The antibody covers a patch of a bacterial Dps family ferritin made up of the start of the N-terminal helix, a short helix nearby and the loop that follows it. Charged side chains dominate this surface, with a few hydrophobic ones among them.

Target sequence: MKHIDLLQKYLANLSVLNIKLHNIHWNVVGNQFMEVHKFTEEIYDQLFENFDEVAELLKTKKVTPLSTMAEYLEIATIDEIKAKDFLVKESLEIIKMDLESMKELATEIRNTADEEGDFETVAMFEDYVADLSKNIWFVEAMLQ

Starting antibody Fv: VH: QITLKESGPTLVKPTQTLTLTCTVSGFEHPFFQLHWIRQPPGKALEWLGVIVGEYLPKYNAAFMSRLTITKDNSKNQVVLTMNNMDPVDTATYYCARRDRGGRGLRYWGQGTLVTVSS VL: DIQMTQSPSSLSASVGDRVTITCKASQDNSYNLAWYQQKPGKAPKLLIYDADSRATGVPDRFSGSGYGTDFTFTISSLQPEDIATYFCQQSSGQTLTFGQGTKLEIK

In silico complex, binder last:
Amino acid sequence: MKHIDLLQKYLANLSVLNIKLHNIHWNVVGNQFMEVHKFTEEIYDQLFENFDEVAELLKTKKVTPLSTMAEYLEIATIDEIKAKDFLVKESLEIIKMDLESMKELATEIRNTADEEGDFETVAMFEDYVADLSKNIWFVEAMLQ
Amino acid sequence: QITLKESGPTLVKPTQTLTLTCTVSGFEHPFFQLHWIRQPPGKALEWLGVIVGEYLPKYNAAFMSRLTITKDNSKNQVVLTMNNMDPVDTATYYCARRDRGGRGLRYWGQGTLVTVSS
Amino acid sequence: DIQMTQSPSSLSASVGDRVTITCKASQDNSYNLAWYQQKPGKAPKLLIYDADSRATGVPDRFSGSGYGTDFTFTISSLQPEDIATYFCQQSSGQTLTFGQGTKLEIK
């Protein structure tokens, strides 16, 4: 089923984005350091809970989730970044782009699961879309 | 050890449909990303598309109107179908897969030359 | 669409020379760039991935550097077996774009 393949991609993206948000959490510099430092922590904590939930959802469907870093990096569409000093605006633009990509994928999963009658997946990803939308609003407000 | 092998016809007439098969072996995990790339004689490599898992193809916009990539899990095969072949489509066709944990294409088939002529 | 411009299109050098090839992307895509070696009649061989990481089994005379849009591939001391065409490849998510290639010959 297509939405099962999309779930594996989402899981891979969560793993890569977790490390990417930690990179920004550690390496951001500038006037609003503390705001970005706290914001990235809130996001990666939320997404790490999602990471376990998506993997367990796959298990309830008798699908083995991707479970190694090598597999995650092969499949993910969220790009890693190298460590450097990130300016606050630069950091927020990266975060916004990745959250928008995650929201697009989460929406596709929700809609595809609905077509397949997989209502447990629909419910989970409607909540994820709502959470991502709130975080994107916050990033956009911080960028002004 | 992962190995890839392309198979299919080496001569196709203009307007015909090309079907190529990439057979994958030595593979531990069934969920993978496999690319099709071609190279006209003496020219640069051209990316055609990818399939992720069984159901997630993505195509180069230049070819998407006549290109289909599917996976046959019962045979560990990925199939490229390209409609309405033209002499400019004469090329060596490769299947390739990314290195584990990297973004480069580490595993390549040997390639198959497809000639499109009357 | 990302466009890749590779320079030079051909190059002649002597054994022992330092060889440098450049690749410029039309859009910033971080370090998502690979370098391949292709000998006549053969499939491409991955040399460098993620701009600067050598693939397993690749000699240390081959190196890469760069970030964003400007990337460099270097052979520190050219060997006779290095005669080939070299090309870069950038990815954006799952899509790939290849450079035009650089044909390397030994004087």

Antibody residues are marked HC (heavy chain) or LC (light chain) and numbered sequentially along each chain. All structures and binding effects here are computed predictions, and experiments might show something different.

The first variant pairs HC R97Y with LC D52E, at positions that form salt bridges with target E74 and K82, respectively. Computed binding goes down sharply from the starting baseline. The variant cannot be placed reliably on the target, so neither swap can be singled out.

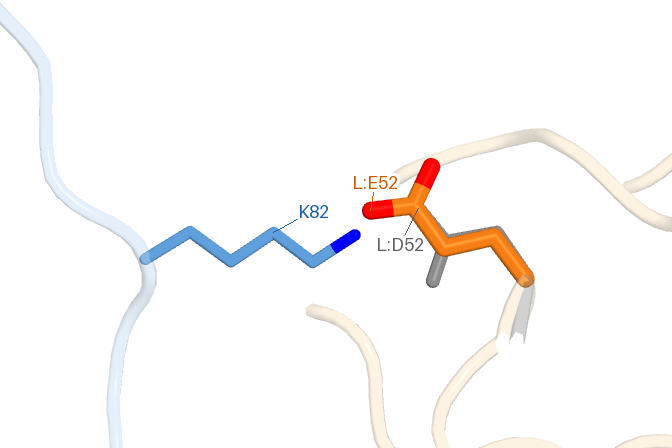
LC D52E near target K82, overlaid on the baseline pose, with the old side chain gray, the new one orange and the target blue. These views use one predicted model apiece and draw its polar contacts as dashes; the text follows the consensus of the predictions, so the two can differ.

HC Y55T changes a CDR-H2 tyrosine that lies against target M1, K2 and D5 and hydrogen-bonds to that aspartate through its backbone. The swap is predicted to impair binding. The new contacts are uncertain, but threonine is probably too small to cover the tip of the helix as the ring does.

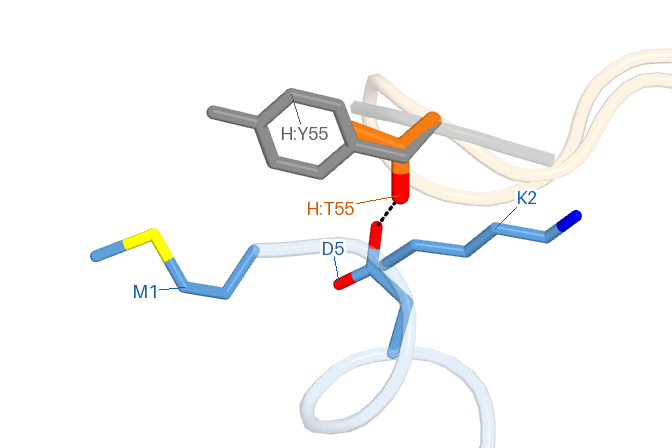
HC Y55T beside target M1, K2 and D5.

HC H29N comes with LC D52W. The histidine touches and hydrogen-bonds to target E71, while the aspartate pairs with target K82. Together the swaps are predicted to impair binding severely. No dependable pose emerges, leaving the cause open.

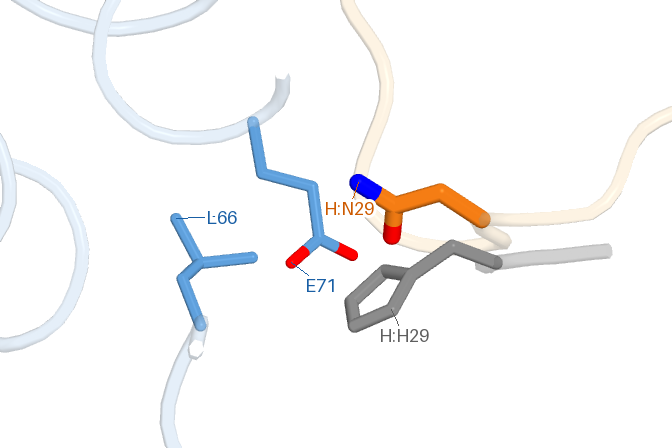
HC H29N overlaid on the baseline pose, near target L66 and E71.

In CDR-L3, LC Q94H replaces a glutamine resting on target T77. Computed binding goes down. The histidine's placement is unclear, though a rigid ring may fit this loop less easily than a flexible amide does.

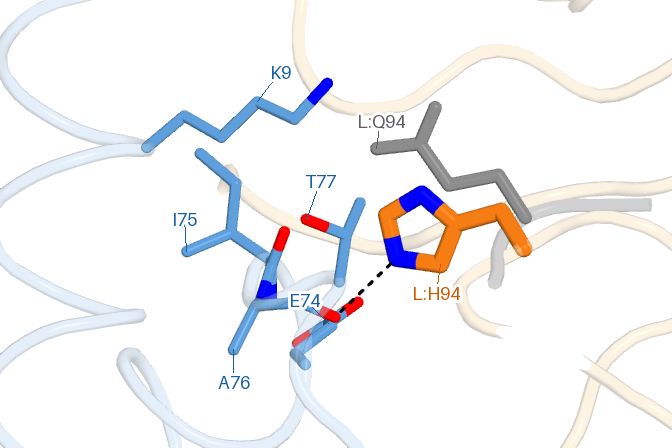
LC Q94H with target K9 and E74 through T77.

HC G53L adds a side chain where CDR-H2 only grazes target D5. This is predicted to improve binding, and the variant becomes the baseline. The leucine packs against target D5 and I75. Nearby, HC F31 loses target D5, Q8 and L66, while HC F32 picks up target L66, E71 and E74. Leucine plausibly fills space between the two helices and buries hydrophobic surface, although the shift in CDR-H1 may also contribute.

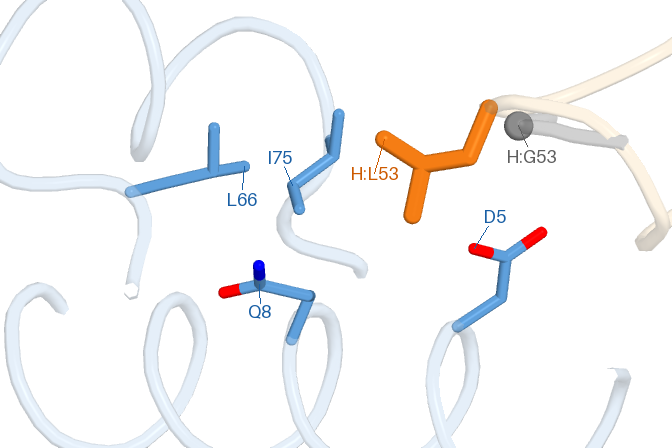
HC G53L among target D5, Q8, L66 and I75.

HC G101A adds a methyl group to a CDR-H3 residue with no consistent target contact. Computed binding holds level, and the glycine stays. Alanine finds no lasting partner either, which probably explains the result.

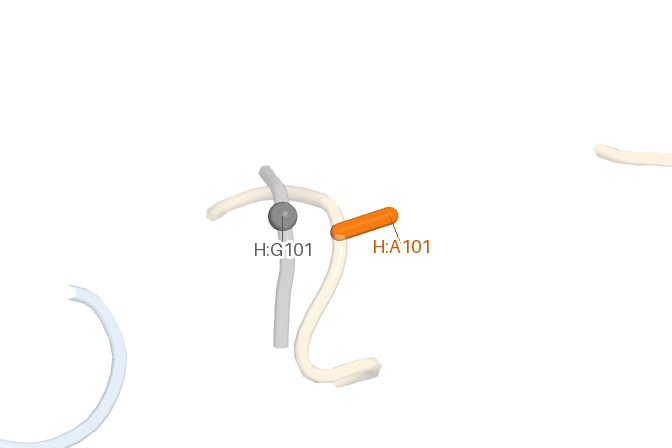
HC G101A, with no target residue near enough to draw.

HC R103K alters the residue that forms a salt bridge with target D79. Predicted binding is about the same, so the baseline keeps arginine. Lysine makes the same bridge, suggesting that either positive group serves here.

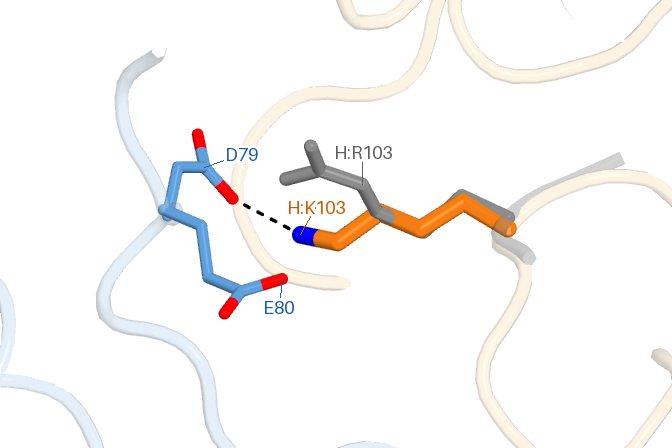
HC R103K near target D79 and E80.

The next variant combines HC Q33T and HC E54N. The glutamine hydrogen-bonds to the backbone of target E74, and the glutamate uses its own backbone to bond to target D5. Computed binding goes up, and both swaps join the baseline.

HC T33 now packs against target E74 and hydrogen-bonds to it through both backbone and side chain. HC N54 keeps the bond to target D5 while removing a negative charge near it. A closer fit, less repulsion or both could explain the gain. Contacts also move elsewhere: HC L56 reaches target K9, LC N29 and G93 replace LC N32 in bonding to target D79, and HC R98 and LC Q94 release target L73 and T77, respectively.

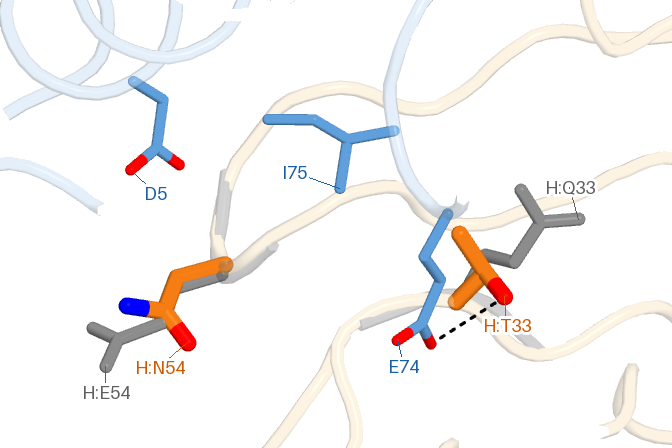
HC Q33T and HC E54N with target D5, E74 and I75.

LC D52G removes the side chain that pairs with target K82. Computed binding hardly moves, and the aspartate is retained. Glycine makes no stable contact, so the bridge seems to add little, perhaps because water solvates the separated charges well.

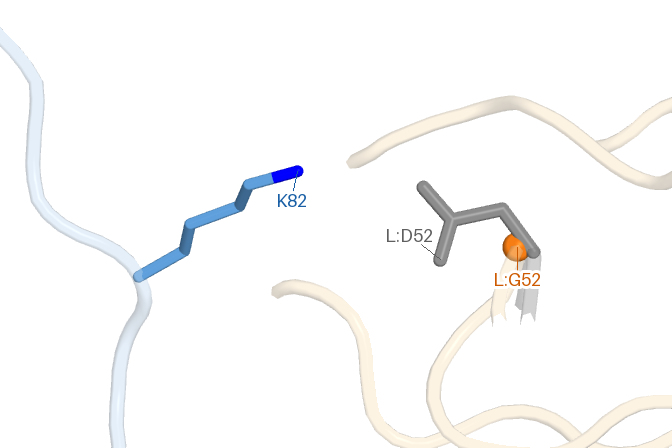
LC D52G near target K82.

LC G93L changes a glycine whose backbone hydrogen-bonds to target D79. The swap is predicted to impair binding and is dropped. Leucine touches target T77, but the backbone bond disappears, as do the links from LC N29 to target D79 and from HC L56 to target K9. The added bulk may push CDR-L3 out of position.

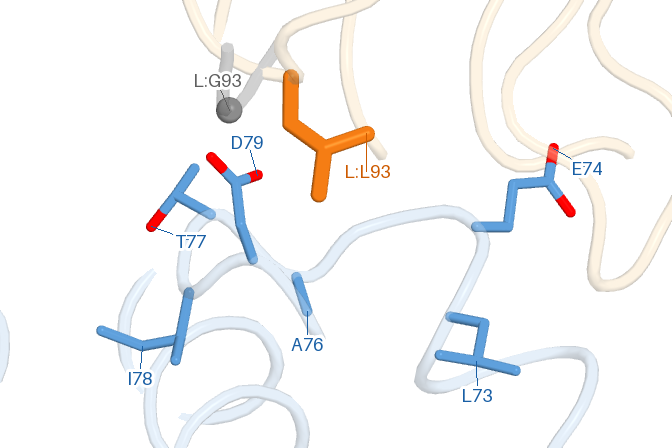
LC G93L beside the target stretch that includes A76, T77 and D79.

LC N32H replaces an asparagine that now only brushes target D79 and E80. Predicted binding is essentially unchanged, and the baseline stands. Histidine packs against both residues and bonds to the backbone of target E80. LC S92 takes over from LC N29 in bonding to target D79, and HC R100 loses a salt bridge with target E71, so gains and losses may cancel.

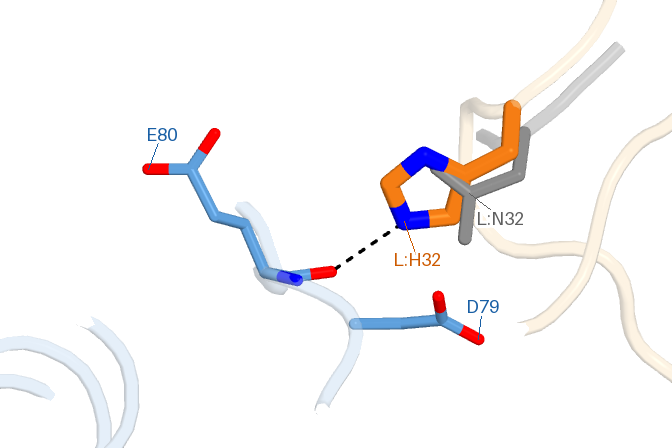
LC N32H with target D79 and E80.

The same LC N32H swap then appears with HC F32L. That phenylalanine lies against target L66, E71, E74 and I75, with a backbone hydrogen bond to target E74. The pair is predicted to improve binding and is carried forward.

Leucine keeps the packing on target E71, E74 and I75 but gives up the rest. The histidine repeats its contacts, and the HC R100 bridge is again lost. Since LC N32H alone makes little difference, the gain likely comes from HC F32L, by itself or in combination. A smaller side chain may settle more comfortably on the short helix.

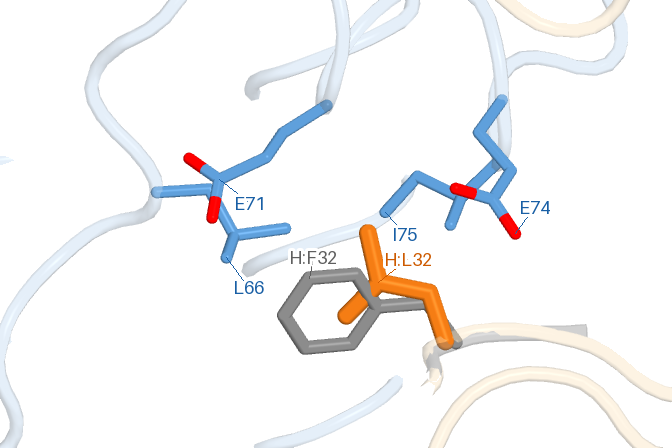
HC F32L among target L66, E71, E74 and I75.

HC L56Y is combined with LC H32R. The leucine touches target K2, D5, L6 and K9, while the histidine sits on target D79 and E80. Computed binding goes down steeply, and neither swap is kept. Tyrosine bonds to the backbone of target K2 but loses target K9, and arginine gains a salt bridge with target D79 but stops packing on target E80. The new polar contacts may not repay a poorer fit, though the size of the drop is unexplained.

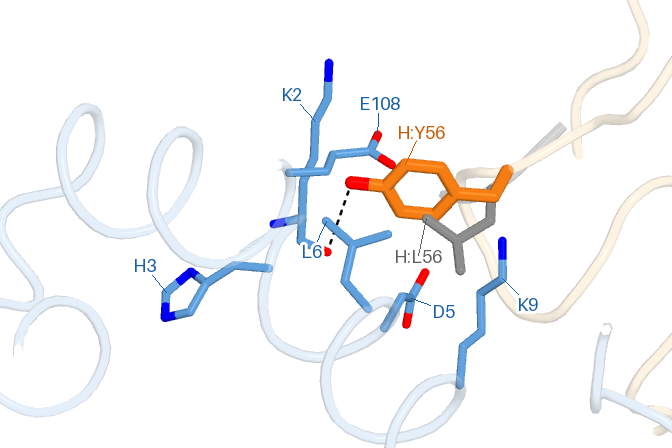
HC L56Y with nearby target residues, including K2, D5, L6 and K9.

HC L32W and HC G101S change the leucine on target E71, E74 and I75 and a glycine that now skims target A70, L73 and E74. The combination is predicted to impair binding, leaving the baseline in place. Tryptophan adds packing on target L66 and hydrogen bonds to target E71 and E74, serine has no steady partner, and HC L56 loses target K9. The large ring may shift the antibody unfavorably, but an effect of serine cannot be excluded.

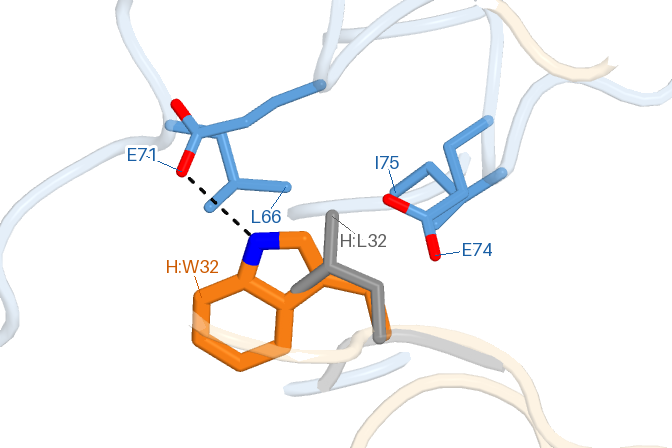
HC L32W among target L66, E71, E74 and I75.

HC L56W comes with LC Q94Y. The leucine spans target K2, D5, L6 and K9, and the glutamine now hydrogen-bonds to the backbone of target E74, I75 and A76. Computed binding goes down by a wide margin. Tryptophan touches only target L6. Tyrosine packs against target I75 and T77 but bonds only to the former, and HC V52 and LC Y31 lose packing too. Either ring, or both, may be too bulky for its site.

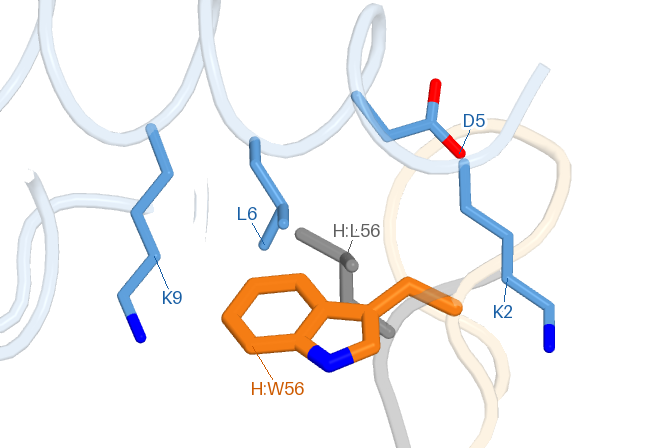
HC L56W beside target K2, D5, L6 and K9.

The best design carries HC F32L, Q33T, G53L and E54N together with LC N32H, and its predicted binding is far better than that of the starting antibody.

Final sequence: VH: QITLKESGPTLVKPTQTLTLTCTVSGFEHPFLTLHWIRQPPGKALEWLGVIVLNYLPKYNAAFMSRLTITKDNSKNQVVLTMNNMDPVDTATYYCARRDRGGRGLRYWGQGTLVTVSS VL: DIQMTQSPSSLSASVGDRVTITCKASQDNSYHLAWYQQKPGKAPKLLIYDADSRATGVPDRFSGSGYGTDFTFTISSLQPEDIATYFCQQSSGQTLTFGQGTKLEIK

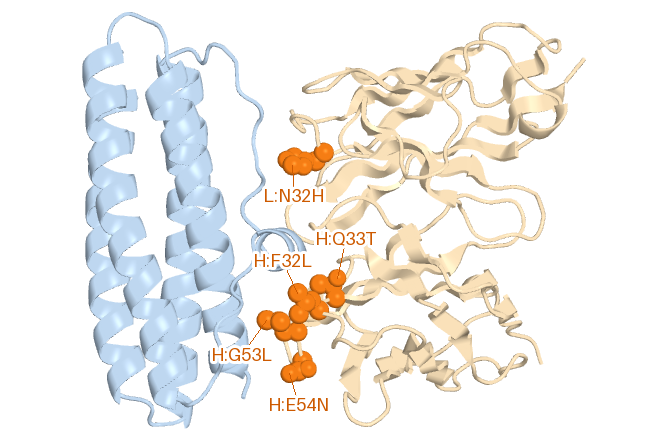
The final complex, with the target pale blue, the antibody pale orange and side chains that differ from the start as orange spheres.

Against this target, the predictions favor medium-sized aliphatic side chains on the helices: HC L32, V52 and L53 around target I75, and HC L56 along the N-terminal helix, next to the ring of HC Y55. Small, neutral polar residues, HC T33 and N54, are favored as a pair at target E74 and D5. Along the target loop, LC Y31 and H32 cover target D79 through K82, while LC G93 appears to need its small size and LC Q94 its flexible amide. The salt bridge from LC D52 looks dispensable.

The predictions argue against shrinking HC Y55, enlarging LC G93 or putting a ring at LC 94. Large aromatics at HC 32 and 56 also look unfavorable, though that evidence comes from paired swaps. Overall, a side chain that fits appears to matter more than one that adds contacts.